The target is cytochrome b-c1 complex subunit 7 from Cyberlindnera jadinii.

Target sequence: MASHTSIVKAGDFILRTPVLRSIFVPAAKLFCAYSGYRQLGLKFDDLIHEENPTVQKALSRLPKDEIYARNFRMLTAAQCGITHHLLSADKALKPSEDTPYLLPYLLELEAEAAERVELDNVEVAK

Starting antibody Fv, numbered sequentially along each chain: VH: QVQLVQSGAEVKKPGASVKVSCKASGYNITHRFMHWVRQAPGQGLEWMGYIFPALSYTKYNEKFKGKATMTSDTSASTAYMELSSLRSDDTAVYYCARDRGGFRLGLAYWGQGTTVTVSS VL: DIVMTQSPSTLSASVGDRVTITCKASQSIDNDLAWYQQKPGKAPKLLISDATTLQSGVPSRFSGSGSGTEFTLTISSLQPDDFATYFCQQYITTPRTFGQGTKLEIK

Computed backbone of the complex, before any changes:
């Protein structure tokens, strides 16, 4: 169940969530102009802007196998850029392989932050 | 105050299916991974996989692909795991469990377990 | 899959004893290892995360050590409540895998 339905649900949620929107909106604009990331071997979540501290925390929570796979995808895409070649159709990322592997951790971190703010507000009101 | 309460014990015949529920309280399940772990009688623990409810995103241990299906109902604060085509070696205690945040942590919260017995 | 091997399988000890349980991983798992305690008919209880970090509410007589491929759970002075089965678990990669367990019995 990690098909295009999962990606559509992720996109809708990102746009409604202020913190996630600030992380994804700059990348989303570039994505609309250059939609072809699967031909570079990338997943959608690989396009997330890494400079954000929340994104760095999310990356630290990933299983190592996903971190290594992500690094390999990034290296593959860089090689495609250097050689000016796209991956062949049989090596390009398939839609079924485009899993939202990082977004869950971003959503977790946002939920943790919201819980902390809620607890702080209760203490202040007392 | 996080609490996971599972459905009761089940006795099934081979070939049947069973759906185990895990009702969460003390937190919102929407943005938290829910893991499932099985323990056959007198045996160790096996991680079966997880679901992230907000995205209906699942990842299964390859051993249980095709056997287990994980779903959730966020409005009911409940995760589900269905086992299909039951065999006698599916007899086990099935636990739902939650980490504190992120995959790379231990499982801090556990349901009480649901015993599924498959006998002819 | 990373295989986790515990030793011993069964350990007999008396109240007040110091006991040590070991866990070996088939490849490096850095410090991504948890220890659990399980009593008959109960769910596992997380004791230690990240190989050495004691969880809230766990008595200080429990300690963990090790990194890479070899890890140790130590109970410095056994109490009656400590007689249980202990499992290690790696969570560096999927699937998460557990050791086969060590049953700690009253001598």
């Amino acid at each position: 169940m990690a098909s295009h339905t999962s990606i559509v649900k992720a996109g809708d949620f990102i746009l409604r969530t202020p913190v996630l929107r600030s992380i994804f909106v700059p990348a989303a604009k570039l994505f609309c102009a250059y939609s072809g990331y699967r031909q570079l071997g990338l997943k959608f979540d690989d396009l997330i802007h890494e400079e954000n501290p929340t994104v760095q925390k999310a990356l630290s929570r990933l299983p190592k196998d996903e971190i290594y796979a992500r690094n390999f995808r990034m290296l593959t895409a860089a090689q495609c850029g250097i050689t000016h070649h796209l991956l062949s159709a049989d090596k390009a990322l398939k839609p079924s392989e485009d899993t939202p592997y990082l977004l869950p951790y971003l959503l977790e971190l946002e939920a943790e932050a919201a819980e902390r703010v809620e607890l702080d507000n209760v203490e202040v009101a007392k | 105050q996080v609490q996971l309460v599972q459905s009761g014990a089940e006795v099934k015949k081979p070939g049947a299916s069973v759906k185990v529920s895990c009702k969460a309280s003390g937190y919102n399940i929407t943005h938290r991974f829910m893991h499932w772990v099985r323990q056959a009688p007198g045996q160790g623990l096996e991680w079966m996989g997880y679901i992230f409810p907000a995205l209906s995103y699942t990842k299964y241990n390859e051993k249980f692909k095709g056997k287990a299906t994980m779903t959730s109902d966020t409005s009911a604060s409940t995760a589900y795991m269905e086992l299909s085509s039951l065999r006698s070696d599916d007899t086990a205690v099935y636990y739902c469990a939650r980490d504190r945040g992120g995959f790379r942590l231990g499982l801090a919260y556990w349901g009480q377990g649901t015993t599924v017995t498959v006998s002819s | 899959d990373i295989v986790m091997t515990q030793s011993p399988s069964t350990l007999s000890a008396s109240v007040g004893d110091r006991v040590t349980i070991t866990c070996k991983a088939s490849q490096s798992i850095d410090n991504d290892l948890a220890w659990y305690q399980q009593k008959p008919g109960k769910a596992p209880k997380l004791l230690i995360s990240d190989a050495t970090t004691l969880q809230s509410g766990v008595p200080s007589r429990f300690s963990g050590s090790g990194s890479g491929t070899e890890f140790t759970l130590t109970i410095s002075s056994l109490q009656p409540d400590d007689f249980a089965t202990y499992f290690c678990q790696q969570y560096i990669t999927t699937p998460r895998t557990f050791g086969q367990g060590t049953k700690l019995e009253i001598k």

Every structure and binding effect described here is computed, not measured.

## Trial 1: Heavy 31 and 33

Heavy H31Y with F33Y comes out behind the starting design, our first baseline, in the prediction. In CDR-H1, position 31 trades target Phe13 and Leu107 for Ala111, while position 33 keeps target Pro104 but loses Tyr105 and Glu108. The thinner helix packing may be the cost, though either swap could be responsible.

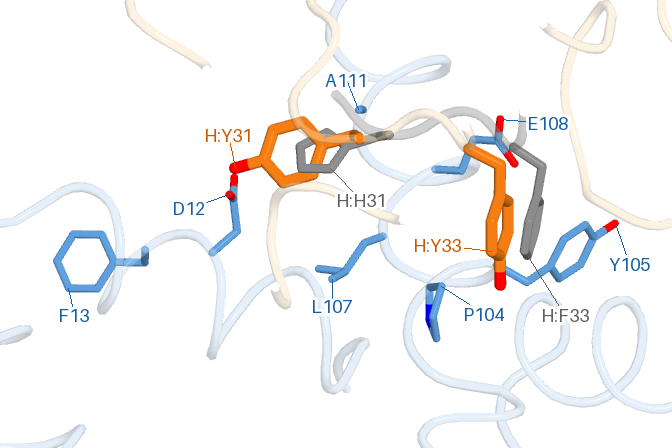
Heavy H31Y and F33Y, old side chains gray and new ones orange, with target Phe13, Pro104, Tyr105 and Ala111 in blue. Here and below, any dashes link polar atoms that lie close in one sampled model; the text follows the consensus of the predictions, so the two can differ.

## Trial 2: Heavy 55, 102 and 104, light 92

Heavy L55Y, G102I and R104D with light I92Y are predicted to be neutral. Heavy Ile102 gains packing against target Lys57, Ala58, Tyr105 and Leu109. However, heavy Asp104 gives up the arginine's contacts around target Pro63, and heavy Tyr55 loses target Pro104. Light Tyr92 holds target Lys64 as before. Gains and losses may cancel.

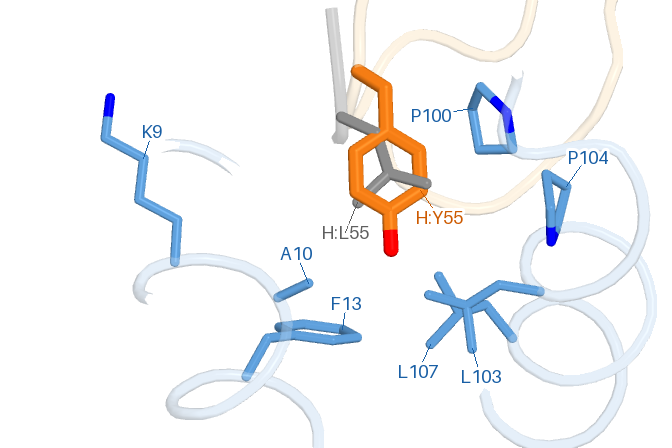
Heavy L55Y with target Pro100, Leu103, Pro104 and Leu107.

## Trial 3: Heavy 32, 56 and 103, light 92

Combining heavy R32Y, S56D and F103W with light I92R leaves the prediction about level. Heavy Tyr32 replaces salt bridges to target Glu112 and Glu115 with packing and a hydrogen bond, while heavy Arg104 picks up Glu112, perhaps compensating. Heavy Trp103 moves toward target Arg61, heavy Asp56 makes no lasting contact, and light Arg92 puts positive charge beside target Lys64.

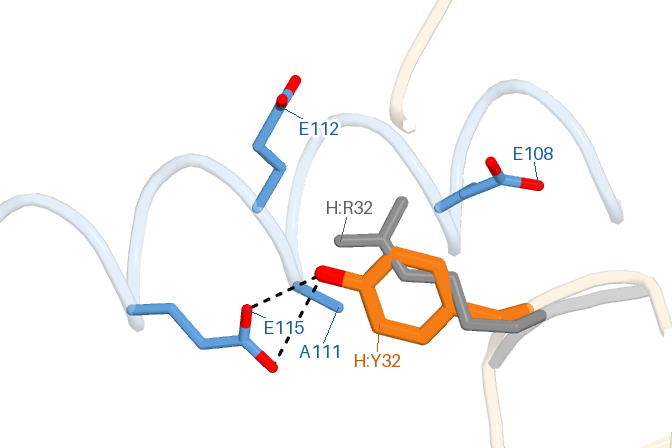
Heavy R32Y with target Glu108, Ala111, Glu112 and Glu115.

## Trial 4: Heavy 101 and 103

Heavy G101R with F103G ties the baseline in silico. In CDR-H3, Arg101 pairs with target Glu112 but sits near the like charges of target Lys57, Arg61 and Arg116. Heavy Gly103 loses the ring's packing on target Pro63 and Tyr105, which suggests that contact is dispensable.

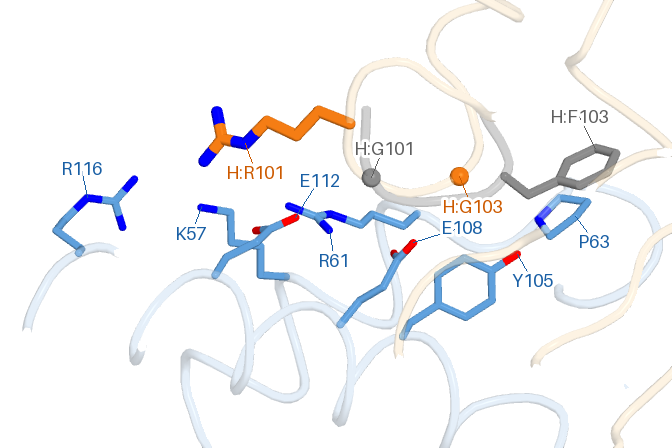
Heavy G101R and F103G with target Arg61, Pro63, Tyr105 and Glu112.

## Trial 5: Heavy 31

Heavy H31Y alone is predicted to be beneficial and becomes the baseline. Where histidine lay against target Phe13 and Leu107, tyrosine meets Ala10 and Ala111 and hydrogen-bonds to the Ala10 backbone, plausibly helped by its longer reach. Heavy Arg32 also gains a salt bridge to target Glu108. This points to heavy F33Y as the liability in trial 1.

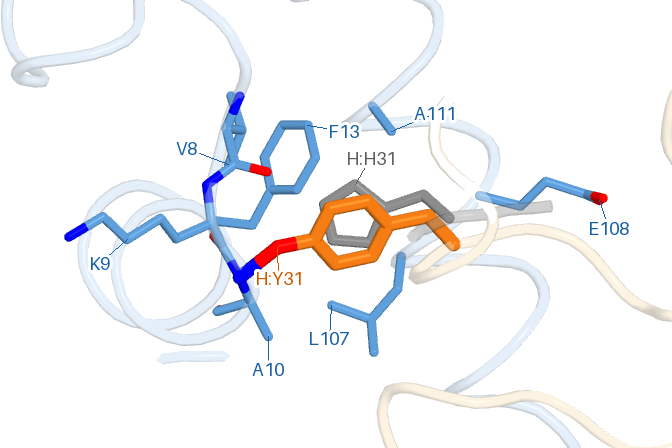
Heavy H31Y with target Ala10, Phe13, Leu107 and Ala111.

## Trial 6: Heavy 102, light 93

Heavy G102A with light T93W makes no appreciable predicted difference. Alanine adds packing on target Glu108 and Leu109, and tryptophan extends the threonine's contacts with target Lys64 and Asp65 to Tyr68. The antibody repositions, however, and heavy Lys59 loses its salt bridge to target Asp65, possibly offsetting those gains.

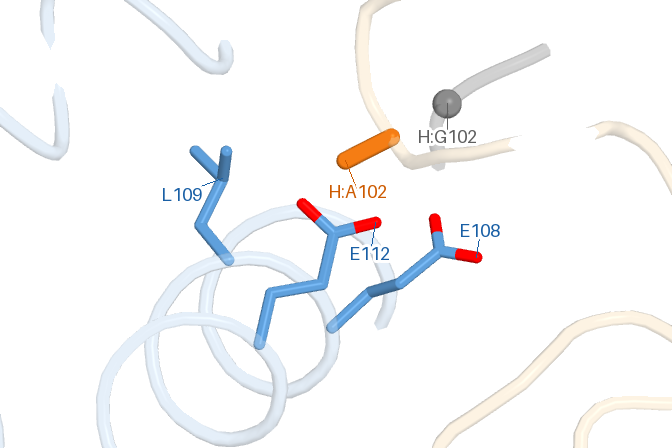
Heavy G102A with target Glu108, Leu109 and Glu112, the old binder overlaid on the new pose.

## Trial 7: Heavy 28, 31 and 99, light 55

Heavy N28T, Y31F and D99S with light Q55A come out far behind in the prediction. Lacking the hydroxyl, heavy Phe31 loses the hydrogen bond to target Ala10. Heavy Thr28 gains a backbone bond to target Glu115, while heavy Ser99 and light Ala55 make little or no contact. The binding geometry changes and heavy Arg32 loses its bridges to target Glu108 and Glu112, but no single swap can be blamed.

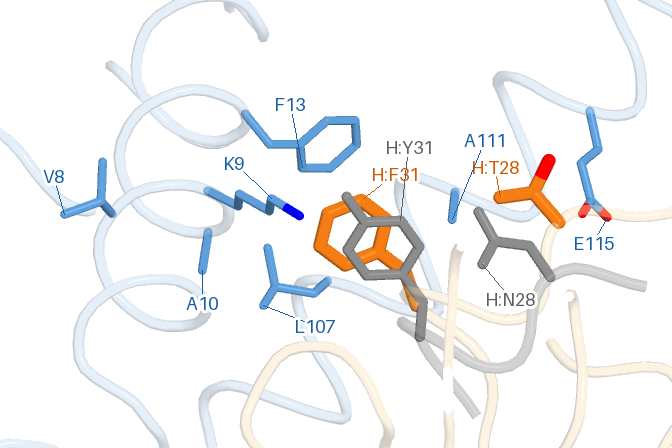
Heavy Y31F and N28T with target Ala10, Phe13, Leu107 and Glu115.

## Trial 8: Heavy 31, 33, 101 and 104

Together, heavy Y31S, F33V, G101Y and R104I are predicted to destabilize the complex severely. The antibody cannot be placed reliably, so its new contacts are unknown. Removing the rings that covered target Ala10, Ala111, Pro104 and Tyr105 is one plausible cause.

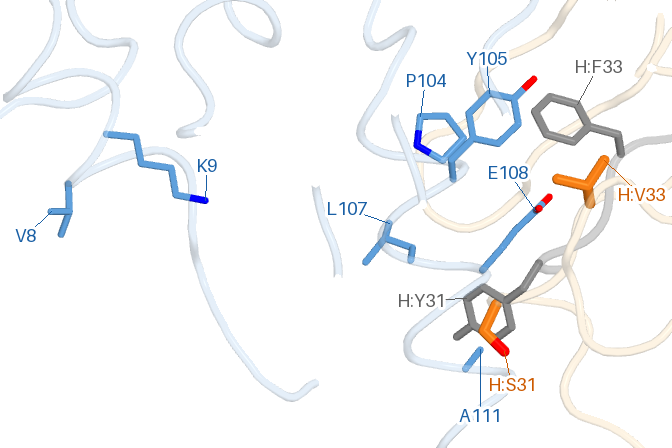
Heavy Y31S and F33V with target Pro104, Tyr105 and Ala111.

## Trial 9: Heavy 32, 33 and 101, light 92

The variant with heavy R32E, F33Y and G101Y plus light I92V underperforms badly in silico. There is no dependable structure to inspect. Heavy Arg32 had paired with target Glu108 and Glu112, which would probably repel a glutamate, and heavy F33Y is already suspect.

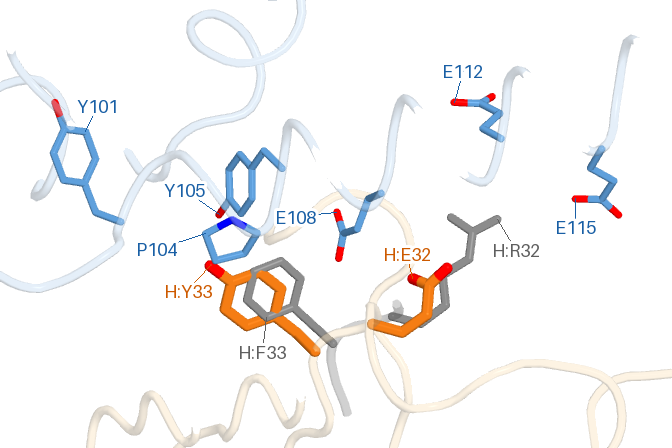
Heavy F33Y and R32E with target Pro104, Tyr105, Glu108 and Glu112.

## Trial 10: Heavy 31, 52 and 100, light 93

Heavy Y31I, F52I and R100N with light T93R are predicted to be strongly deleterious. The binding mode is again uncertain. Losing heavy Tyr31 may matter, as may losing heavy Phe52 from target Pro104 and Leu107, or placing light Arg93 where threonine touched the positive target Lys64.

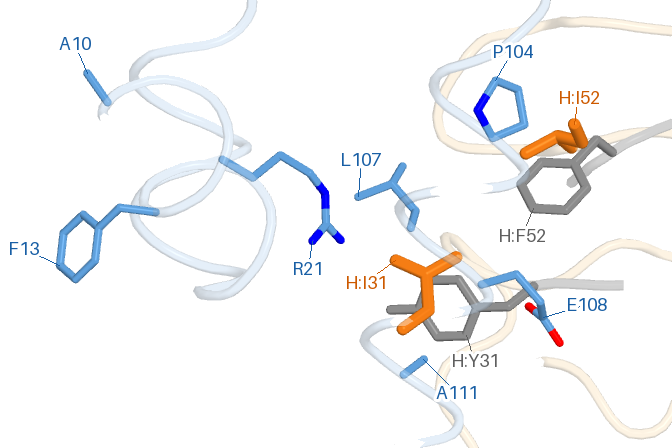
Heavy Y31I and F52I with target Ala10, Pro104, Leu107 and Ala111.

## Trial 11: Heavy 101

Heavy G101N by itself falls far behind in the prediction. Like the glycine, the asparagine only grazes the target, so its own contacts explain little. The cost may be indirect: neighboring CDR-H3 contacts change, and heavy Arg32 loses its packing and salt bridge with target Glu108.

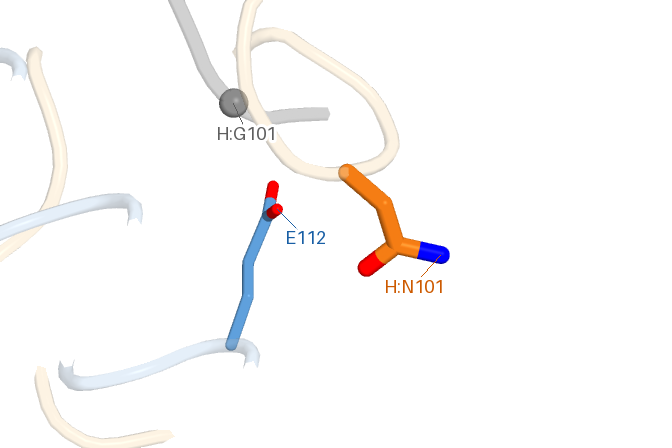
Heavy G101N with target Glu112, the old binder overlaid on the new pose.

## Trial 12: Heavy 103, light 92

Pairing heavy F103G with light I92D is predicted to be neutral. In CDR-L3, Asp92 keeps the backbone hydrogen bond to target Lys64 and adds a salt bridge to it. Heavy Gly103 gives up packing on target Pro63 and Tyr105 and a backbone bond to Arg61, perhaps balancing the better charge match.

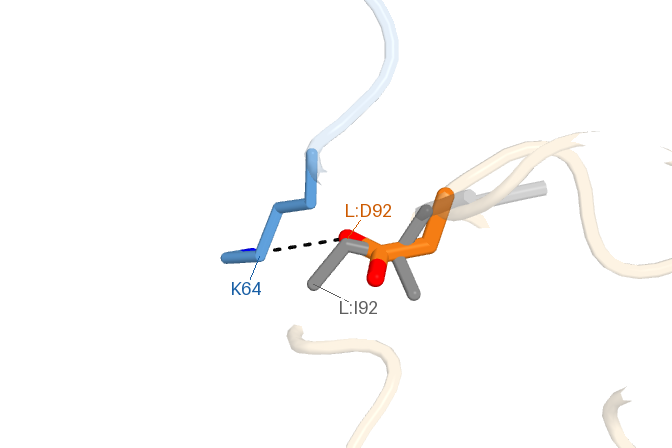
Light I92D with target Lys64.

## Trial 13: Heavy 52 and 104, light 92 and 94

Heavy F52M and R104M with light I92D and T94K underperform in silico. Heavy Met52 preserves the ring's contacts, but heavy Met104 leaves target Leu62, Pro63 and Lys64. The antibody settles differently, with light Lys94 losing the threonine's hydrogen bonds to target Asp65 and light Asp92 disengaged. A loosened CDR-L3 may explain the result.

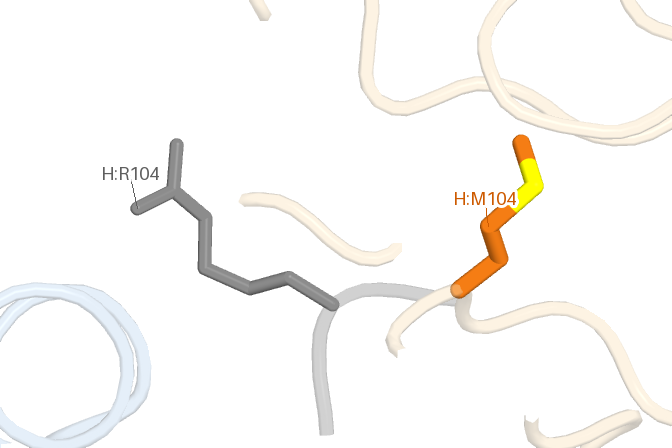
Heavy R104M, the old binder overlaid on the new pose, with no target residue near enough to draw.

## Trial 14: Heavy 101 and 103, light 92 and 93

Heavy G101N and F103G with light I92D and T93W come out slightly ahead in the prediction and all join the baseline. Light Asp92 adds its bridge to target Lys64, and light Trp93 reaches target Tyr68. Heavy Asn101, costly alone, now hydrogen-bonds to target Glu115. Glycine at heavy 103 might free the loop to accommodate it, though no variant isolates that effect.

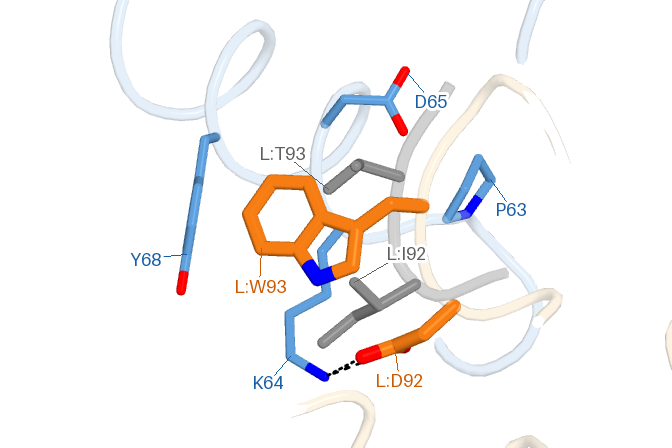
Light T93W and I92D with target Lys64, Asp65 and Tyr68.

## Trial 15: Heavy 102

With heavy G102A, predicted binding is essentially unchanged and the baseline stays. Alanine rests against target Glu108 and Leu109 and keeps the backbone bond to Glu112, but loses the glycine's bond to target Arg61. It looks like an even exchange.

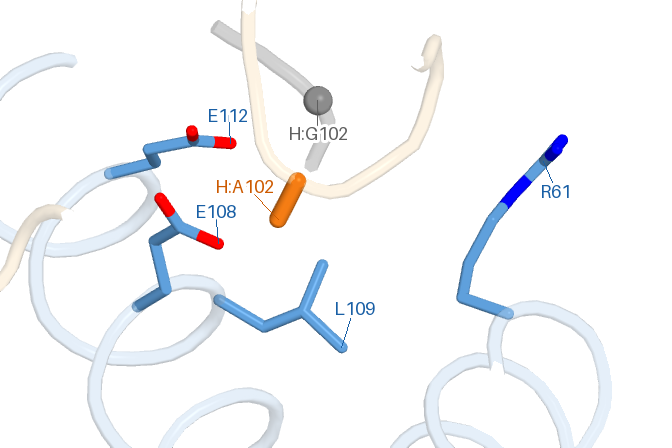
Heavy G102A with target Arg61, Glu108, Leu109 and Glu112.

## Trial 16: Heavy 99 and 102

Heavy D99N with G102A is predicted to stabilize the complex, and both swaps enter the baseline. Heavy Asp99 had no persistent contact, whereas asparagine hydrogen-bonds to target Glu108, as does the heavy Phe33 backbone. Heavy Ala102 sits much as in trial 15, where it was neutral, so D99N appears to make the difference in this background. An amide can donate a hydrogen bond to a glutamate that aspartate would repel.

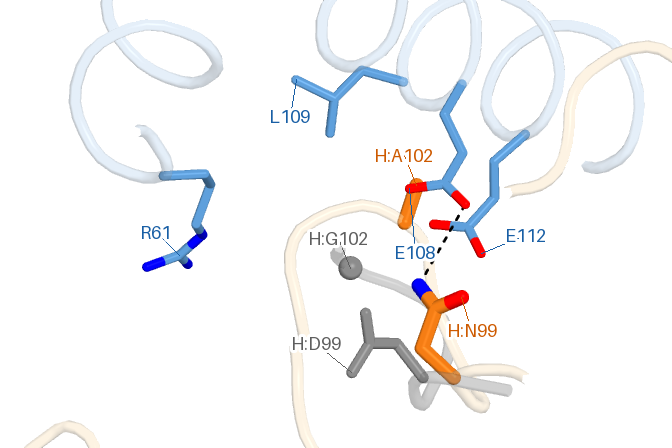
Heavy G102A and D99N with target Arg61, Glu108, Leu109 and Glu112.

## Trial 17: Heavy 33, light 94

Heavy F33T with light T94A is predicted to be highly deleterious. No trustworthy arrangement emerges, but the swaps remove the ring lying on target Pro104, Tyr105 and Glu108 and the hydroxyl bonded to target Asp65. Either loss, or both, could be responsible.

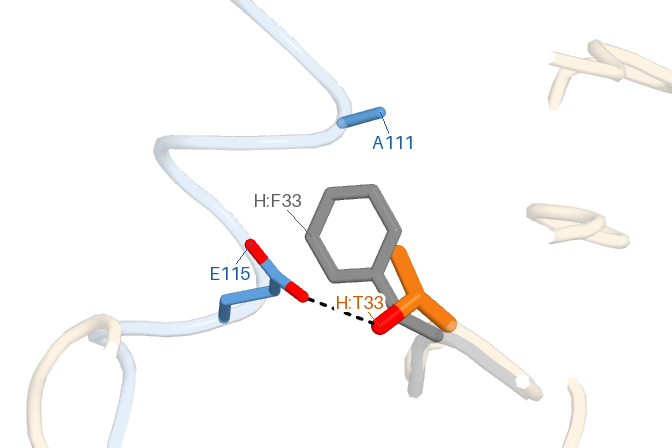
Heavy F33T with target Ala111 and Glu115, the old binder overlaid on the new pose.

## What the target wants

The best design is the baseline from trial 16, which far outperforms the start in silico. It carries heavy H31Y, D99N, G101N, G102A and F103G, with light I92D and T93W.

Final sequence: VH: QVQLVQSGAEVKKPGASVKVSCKASGYNITYRFMHWVRQAPGQGLEWMGYIFPALSYTKYNEKFKGKATMTSDTSASTAYMELSSLRSDDTAVYYCARNRNAGRLGLAYWGQGTTVTVSS VL: DIVMTQSPSTLSASVGDRVTITCKASQSIDNDLAWYQQKPGKAPKLLISDATTLQSGVPSRFSGSGSGTEFTLTISSLQPDDFATYFCQQYDWTPRTFGQGTKLEIK

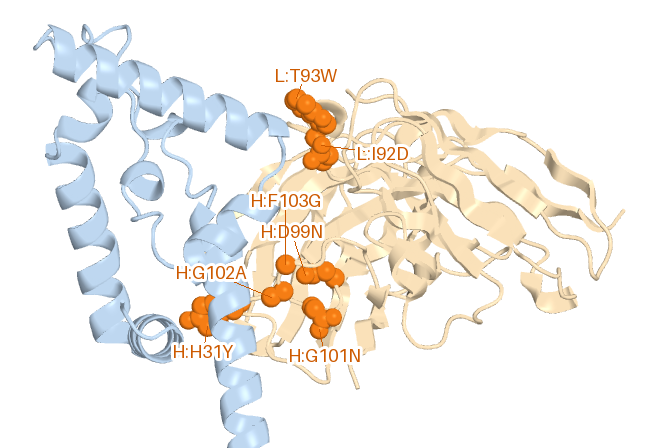
The whole final complex, target pale blue and binder pale orange, with side chains that differ from the start as orange spheres.

The predictions favor aromatic and nonpolar cover over target Pro100, Pro104, Tyr105, Leu107 and Ala111, supplied by heavy Tyr31, Phe33, Phe52, Leu55 and Tyr57. The evidence is clearest for tyrosine at heavy 31 and phenylalanine at heavy 33.

Along the acidic helix face of target Glu108, Glu112 and Glu115, they favor positive charge and hydrogen-bond donors, notably heavy Arg32 and Asn99. Small residues suffice at heavy 102 and 103, while heavy Asn101 is tolerated only alongside other swaps. At target Lys64, Asp65 and Tyr68, the favored combination is an acid at light 92, a large aromatic at light 93 and threonine at light 94.

The predictions argue against acids facing the target's glutamates, stripping the CDR-H1 rings and replacing light Thr94, although most of those warnings come from swaps made in combination.